Researcher: The target is a thioredoxin family protein from Mycoplasmatota: MSTKIKETTKSGIFPAITNDKQALVVFHQKNCGACIMLEPVLEKLVEKKDVVVYKVDIHNDMEYTREVGIQGTPTILVYEFGKLVNTLVGYRSLDQLLKAL

The starting nanobody is: QVQLVESGGGLVQAGGSLRLSCAASGSTDNIGLIGWYRQAPGKQRELVAAIVSGRIKSYADSVKGRFTISRGNAKNTVYLQMNSLSVEDTAVYYCAAIRLDSQRVSSFGPDYDYWGQGTQVTVSS

The predicted pose of the binder on its target:
Amino acid sequence: MSTKIKETTKSGIFPAITNDKQALVVFHQKNCGACIMLEPVLEKLVEKKDVVVYKVDIHNDMEYTREVGIQGTPTILVYEFGKLVNTLVGYRSLDQLLKAL
Amino acid sequence: QVQLVESGGGLVQAGGSLRLSCAASGSTDNIGLIGWYRQAPGKQRELVAAIVSGRIKSYADSVKGRFTISRGNAKNTVYLQMNSLSVEDTAVYYCAAIRLDSQRVSSFGPDYDYWGQGTQVTVSS
Repeated sequence: MSTKIKETTKSGIFPAITNDKQALVVFHQKNCGACIMLEPVLEKLVEKKDVVVYKVDIHNDMEYTREVGIQGTPTILVYEFGKLVNTLVGYRSLDQLLKAL
Repeated sequence: QVQLVESGGGLVQAGGSLRLSCAASGSTDNIGLIGWYRQAPGKQRELVAAIVSGRIKSYADSVKGRFTISRGNAKNTVYLQMNSLSVEDTAVYYCAAIRLDSQRVSSFGPDYDYWGQGTQVTVSS
């Protein structure tokens, strides 16, 4: 089964993200209730839209997390062909995500 | 408002089992996630398990295969079945909830809309 949601680090995102029409980079962590609540939203999103989701556990890539300046999770970076076009901090519903894409 | 009441804590021998209950009352239609956290003396509160929309389950690595979160037949009740308990599971267990419309961010502490009072679980060797 192919999946459009990938748990990864920075090296698994770049340069691959330049080939994605739309992509999200989602920073998360294990003790994060809002991150857990976001998971089924991301599953529904990839069913409805041609979008790739790269998930980064902040503790598994602290250098990238610091480079981006993440101050809380979840943080959702919206990319179009490898260009950052929006940043969403905090939980979003499916409707809210769709409006932000 | 939502009130969360935990029950089912107590003393149990290592290898034993306990079932915790979290009863939610009040305006519960807008709850998106109910989770269990625990806090041992001198430690930070840590996530144990969570259930999203009454169906989707998540677990801390330390409890996978031993603990099960589930929704009860009674409305607005969530259970934590804890099997194969060890002394490291000794803690106060808290139920917590996040509203569906919350734009919450977690940085260095749990940031939940509602918390219960906690129930003590003590595992003897």

Every verdict on binding here is a prediction, and the structures too are computed rather than measured.

With residues numbered sequentially along each chain, the first trial makes S102->I and V105->L in the binder's CDR3. How does it fare?

Modeller: The calculation disfavors it, so the starting design remains the current lead. Binder S102 only grazes target Y91, while V105 rests against target loop residues G72 and V89. The variant cannot be placed reliably on the target, so its contacts offer no explanation.

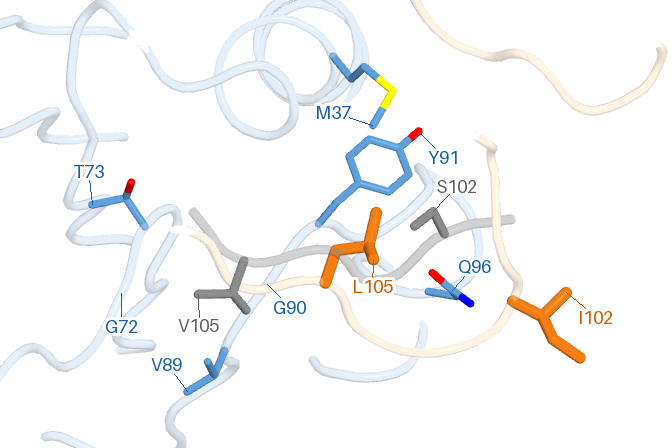
S102->I and V105->L near target G72, V89 and Y91, with old side chains in gray, new ones in orange and target residues in blue. Here and below, any dashes link polar atoms that lie close in one sampled model; a bond that most other predictions lack is treated as absent in the text.

Researcher: What about I98->L with L100->E, also in CDR3?

Modeller: That pair is favored and becomes the current lead. Binder I98 lies against G33 and M37 in a target helix, and leucine keeps both while adding A34. Binder E100 stays peripheral, brushing target M37 as well as the Y91 that L100 brushed. A better fit of leucine to the helix is plausible, but either change could be responsible.

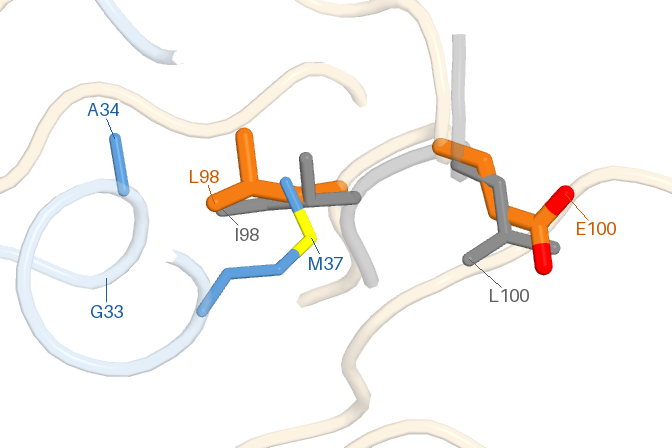
I98->L and L100->E with target G33, A34 and M37.

Researcher: How does S106->Y do on its own?

Modeller: The calculation has no real preference, and the current lead keeps serine. This CDR3 residue hydrogen-bonds to target Q29 and T73 through backbone atoms and sits against C32. Tyrosine preserves all that and adds packing against Q29 and N31, with no predicted gain. The backbone bonds may matter more here than side-chain size.

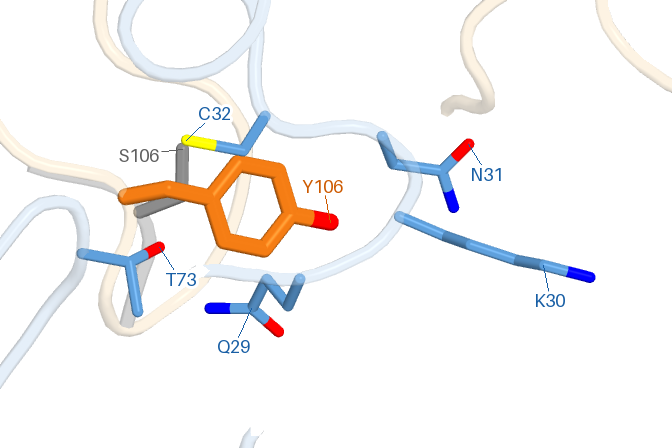
S106->Y with target Q29, N31, C32 and T73.

Researcher: And L98->Q together with S106->T?

Modeller: This trial is disfavored. Glutamine only skims target G33, A34 and M37, a nonpolar patch that probably suits leucine better than an amide. Binder T106 still meets target C32 and T73, while the bond to Q29 passes to binder S107, and binder F108 gains contact with target I58. The looser fit at 98 is a likely cost, though it is not isolated.

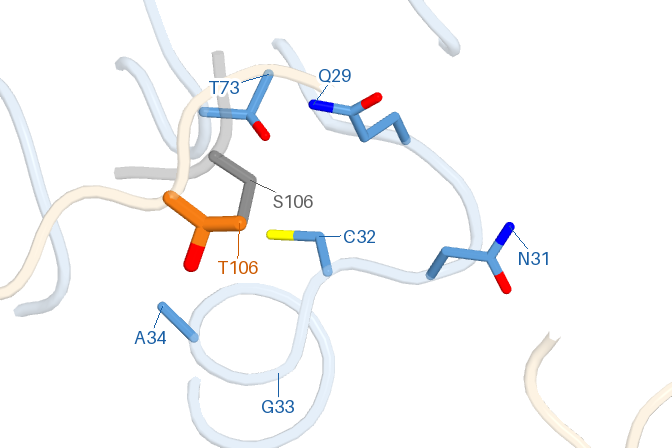
S106->T with target Q29, C32 and T73.

Researcher: What happens with L98->I and Q103->L in CDR3?

Modeller: The calculation disfavors them. Isoleucine at 98 holds on to target G33 and M37 but gives up A34. Binder residue 103 stays at the fringe of target G90, Y91, R92 and Q96 with either side chain, so the added hydrophobic surface seems to find nowhere to settle.

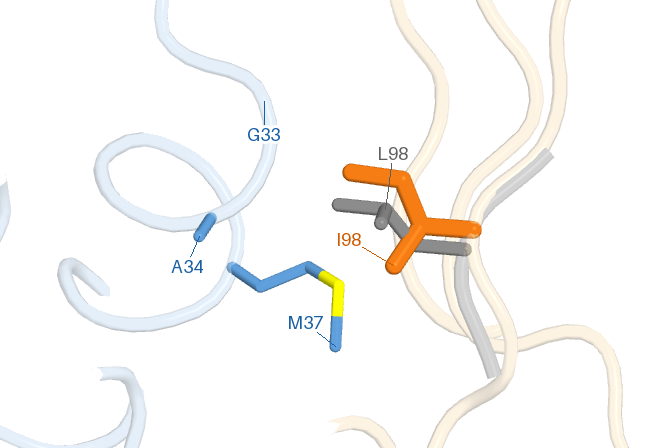
L98->I with target G33, A34 and M37.

Researcher: How about L98->G with V105->A?

Modeller: They are strongly disfavored. In the current lead, binder L98 covers target G33, A34 and M37, and V105 meets target G72, T73 and V89. The variant has no dependable modelled placement. Shrinking both side chains presumably strips packing from separate parts of the site at once.

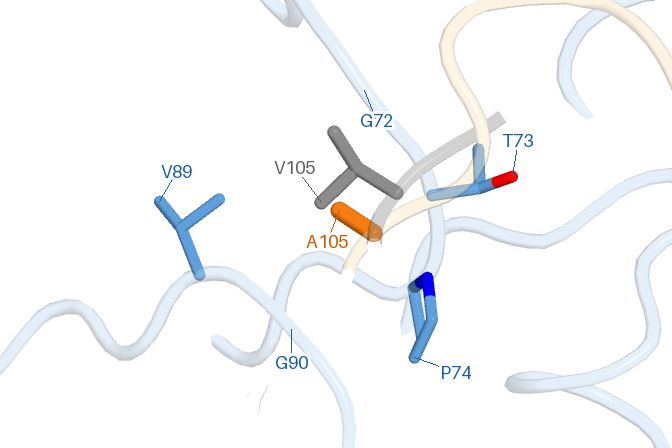
V105->A with target G72, T73 and V89.

Researcher: What comes of L33->W in CDR1 and R104->S in CDR3?

Modeller: The calculation strongly disfavors this pair too. Binder L33 fits against target G33, I36 and M37, whereas R104 now makes only glancing contacts, including target P74 and Y91. Tryptophan may be too bulky for that spot on the helix, but the variant's position is uncertain and the serine could contribute.

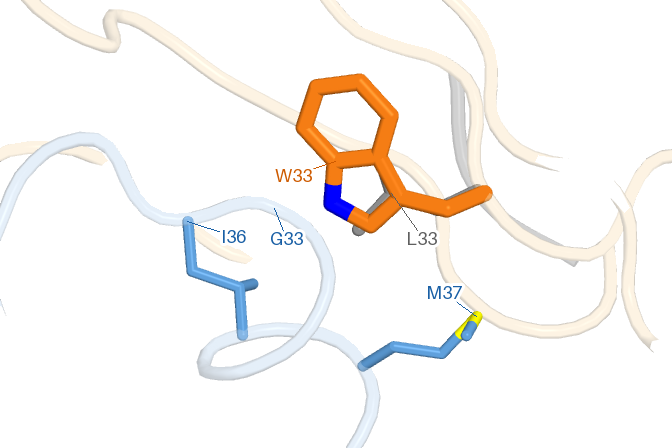
L33->W with target G33, I36 and M37.

Researcher: And R104->K alone?

Modeller: It is favored, and K104 joins L98 and E100 in the current lead. Arginine lightly brushes target A34, T73, P74, G90 and Y91, while lysine keeps the positive charge and has no consistent partner on the target. The gain belongs to this change, but the contacts do not explain it.

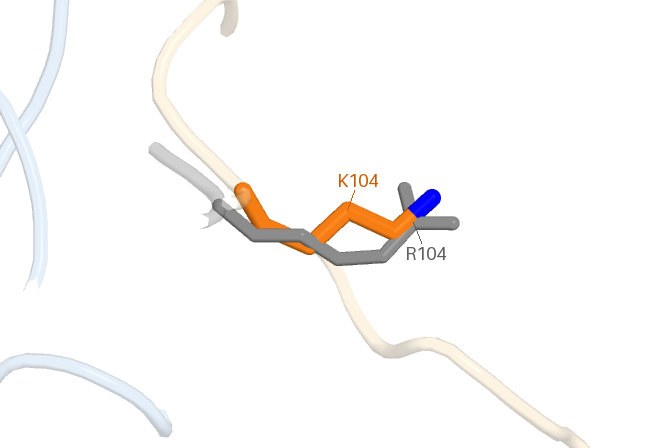
R104->K, with no target residue near enough to be drawn.

Researcher: What does G32->A in CDR1 do alongside L98->I?

Modeller: The combination is disfavored by the calculation. Alanine's methyl group turns a faint contact with target M37 into proper packing, but binder I98 again loses target A34. That loss may outweigh the gain, or CDR1 may need the backbone freedom of glycine.

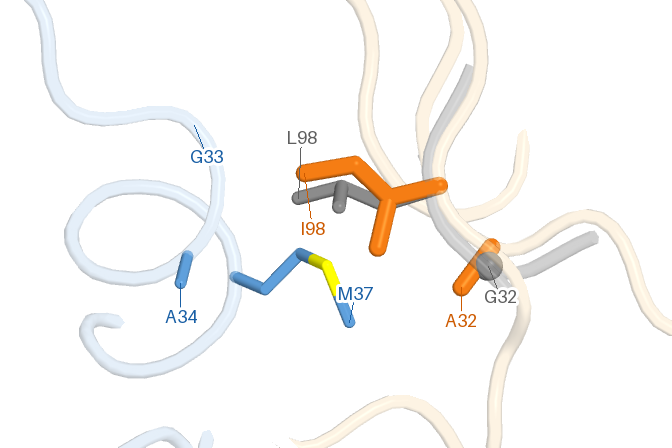
G32->A and L98->I with target G33, A34 and M37.

Researcher: How do R99->G and S107->D in CDR3 fare?

Modeller: They are heavily disfavored, although the contacts hardly show why. Binder residue 99 grazes target M37 before and after, and 107 stays loosely beside target Q71 and G72, with aspartate also nearing Q29. Glycine could loosen the loop, and both changes make it more negative, but those are conjectures.

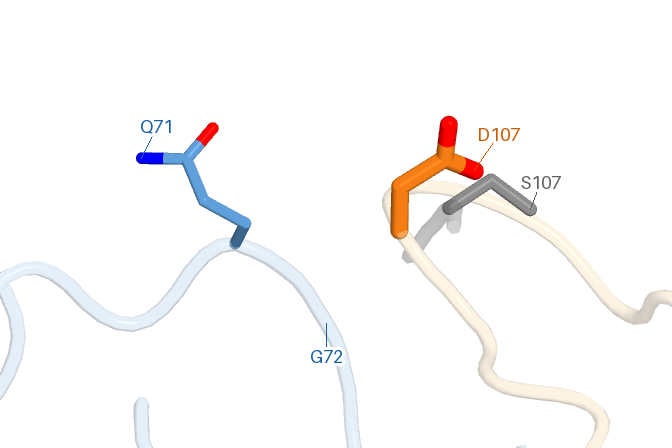
S107->D with target Q71 and G72.

Researcher: What if L98->I is paired with V105->A?

Modeller: The calculation disfavors that. This time binder I98 retains target G33, A34 and M37, so losing A34 cannot be a general explanation. Binder residue 105 trades target V89 for G72. Elsewhere, binder S58 replaces L47 against target I36, Q103 meets target R92, and K104 forms a backbone bond with target Y91. The interface seems to shift, with no clear single cause for the result.

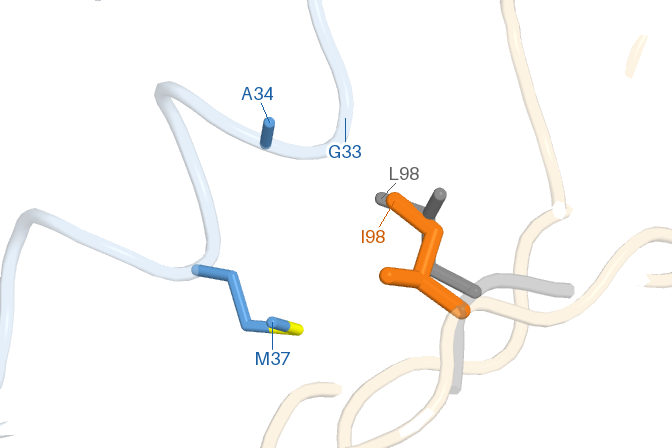
L98->I beside target G33, A34 and M37.

Researcher: And I56->L in CDR2 with V105->Q?

Modeller: That trial is strongly disfavored. Binder I56 sits against P40 in the target helix, while leucine only skims I36, E39 and P40. Binder Q105 keeps target V89 and adds G72, and the surrounding contacts shift as in the previous trial. Weaker packing on the proline ring could be costly, as could a polar amide beside a valine.

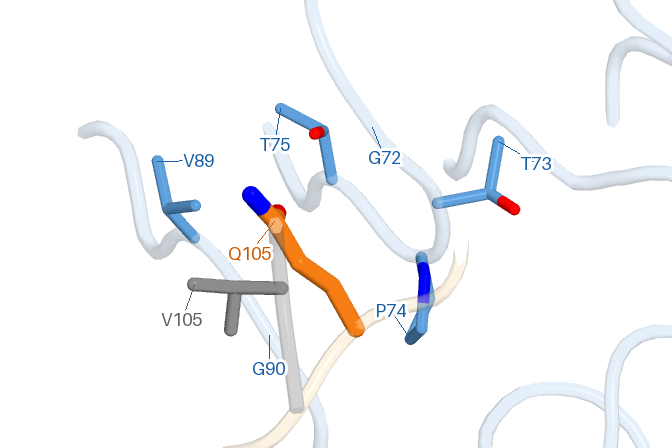
V105->Q with target G72, T73 and V89.

Researcher: What is the result for L33->D by itself?

Modeller: The calculation strongly disfavors it. Leucine lies against target G33, I36 and M37, and with aspartate no trustworthy arrangement of the complex emerges. The likely reason is that burying a carboxylate means stripping away its water, and this nonpolar patch offers little in return.

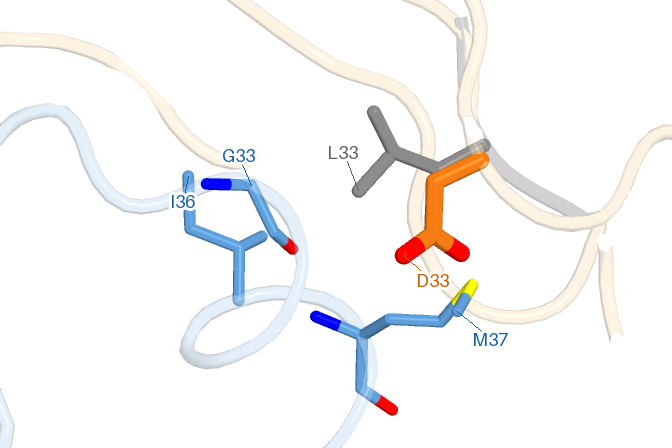
L33->D, with the variant laid onto the earlier design's pose, beside target G33, I36 and M37.

Researcher: How about V105->P and Y112->A in CDR3?

Modeller: Together they are disfavored. Proline retains only a trace of valine's contact with target V89, and alanine loses the tyrosine's packing against target G33. Binder S58 gains contact with target I36, apparently without making up the difference. Proline might also constrain the loop awkwardly.

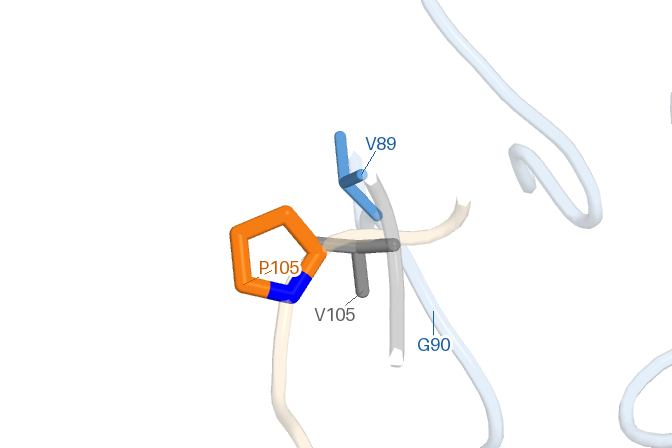
V105->P with target V89 and G90.

Researcher: What does S102->I do as a single change?

Modeller: It is disfavored by the calculation. Where serine grazed target Y91, isoleucine settles against target Q96. Binder E100 also gains packing and a hydrogen bond with target Y91, and Q103 meets target R92. Those additions do not account for the outcome, and they show that extra contacts need not improve predicted binding.

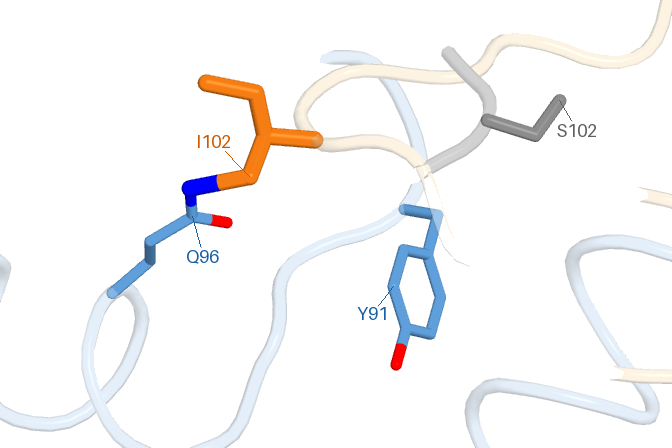
S102->I, with the old binder laid onto the new pose, beside target Y91 and Q96.

Researcher: And S102->V?

Modeller: Valine is disfavored as well. Like serine it only brushes target Y91, while binder E100 again gains its bond and packing there. Since isoleucine and valine are both hydrophobic and branched near the backbone, this part of CDR3 may prefer a small polar residue for its shape or solvation.

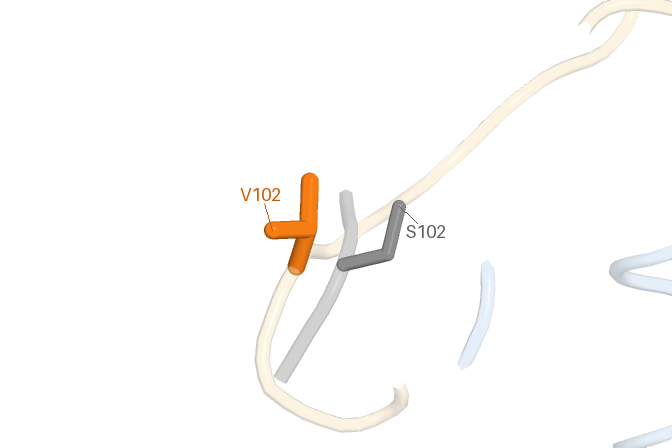
S102->V, with no target residue close enough to appear.

Researcher: What about S58->N in CDR2 with Y112->L in CDR3?

Modeller: The calculation favors this pair, making it the current lead. The longer asparagine lies against target I36, which serine scarcely reached, while leucine at 112 keeps only a light touch on target G33 where tyrosine had packed. The closer contact at 58 may be the benefit, but neither change is tested alone.

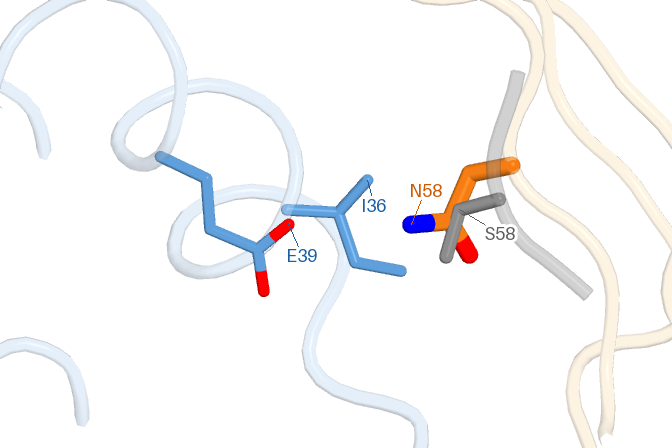
S58->N with target I36 and E39.

Researcher: Which design comes out best overall?

Modeller: That one, carrying S58->N, I98->L, L100->E, R104->K and Y112->L. It is strongly favored over the start, and its interface is predicted with confidence. Its sequence is: QVQLVESGGGLVQAGGSLRLSCAASGSTDNIGLIGWYRQAPGKQRELVAAIVSGRIKNYADSVKGRFTISRGNAKNTVYLQMNSLSVEDTAVYYCAALREDSQKVSSFGPDLDYWGQGTQVTVSS

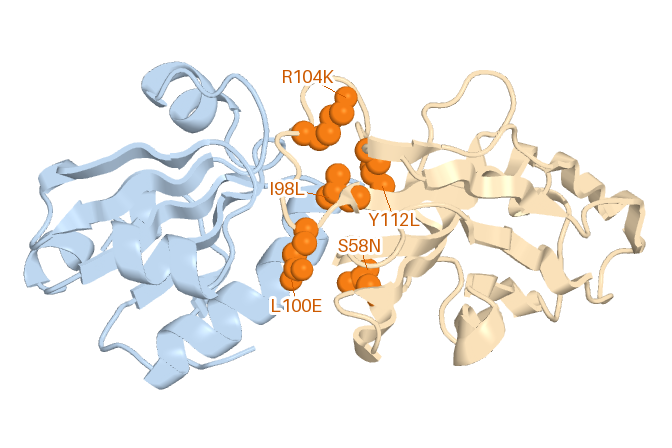
The whole final complex, with the target in pale blue, the binder in pale orange and side chains that differ from the start as orange spheres.

Researcher: So what does this target want from a binder?

Modeller: The predictions favor medium-sized aliphatic side chains over the target's helical patch of G33, A34, I36, M37 and P40. Binder L33, V52, I56 and L98 supply them, with L47 and N58 also against target I36. Leucine is the best-supported choice at 98, although it always changes alongside another position.

On the neighboring target loops, the favored design relies on hydrogen bonds involving the backbone. Binder framework residues Y37 and L47 engage target N31, and binder S106 engages target Q29 and T73, with tyrosine tolerated in its place. Binder V105 adds compact packing against target G72 and T73, and every pair of changes that replaces it is disfavored. At the edge, lysine is favored over arginine at 104, while binder R55 sits near the like charge of target K44, a possible repulsion that no trial tests.

The predictions argue most directly against aspartate at binder position 33 and isoleucine or valine at 102. Less certainly, since the changes come in pairs, they argue against great bulk at 33, tiny or polar residues at 98 and 105, and glycine at 99 combined with aspartate at 107.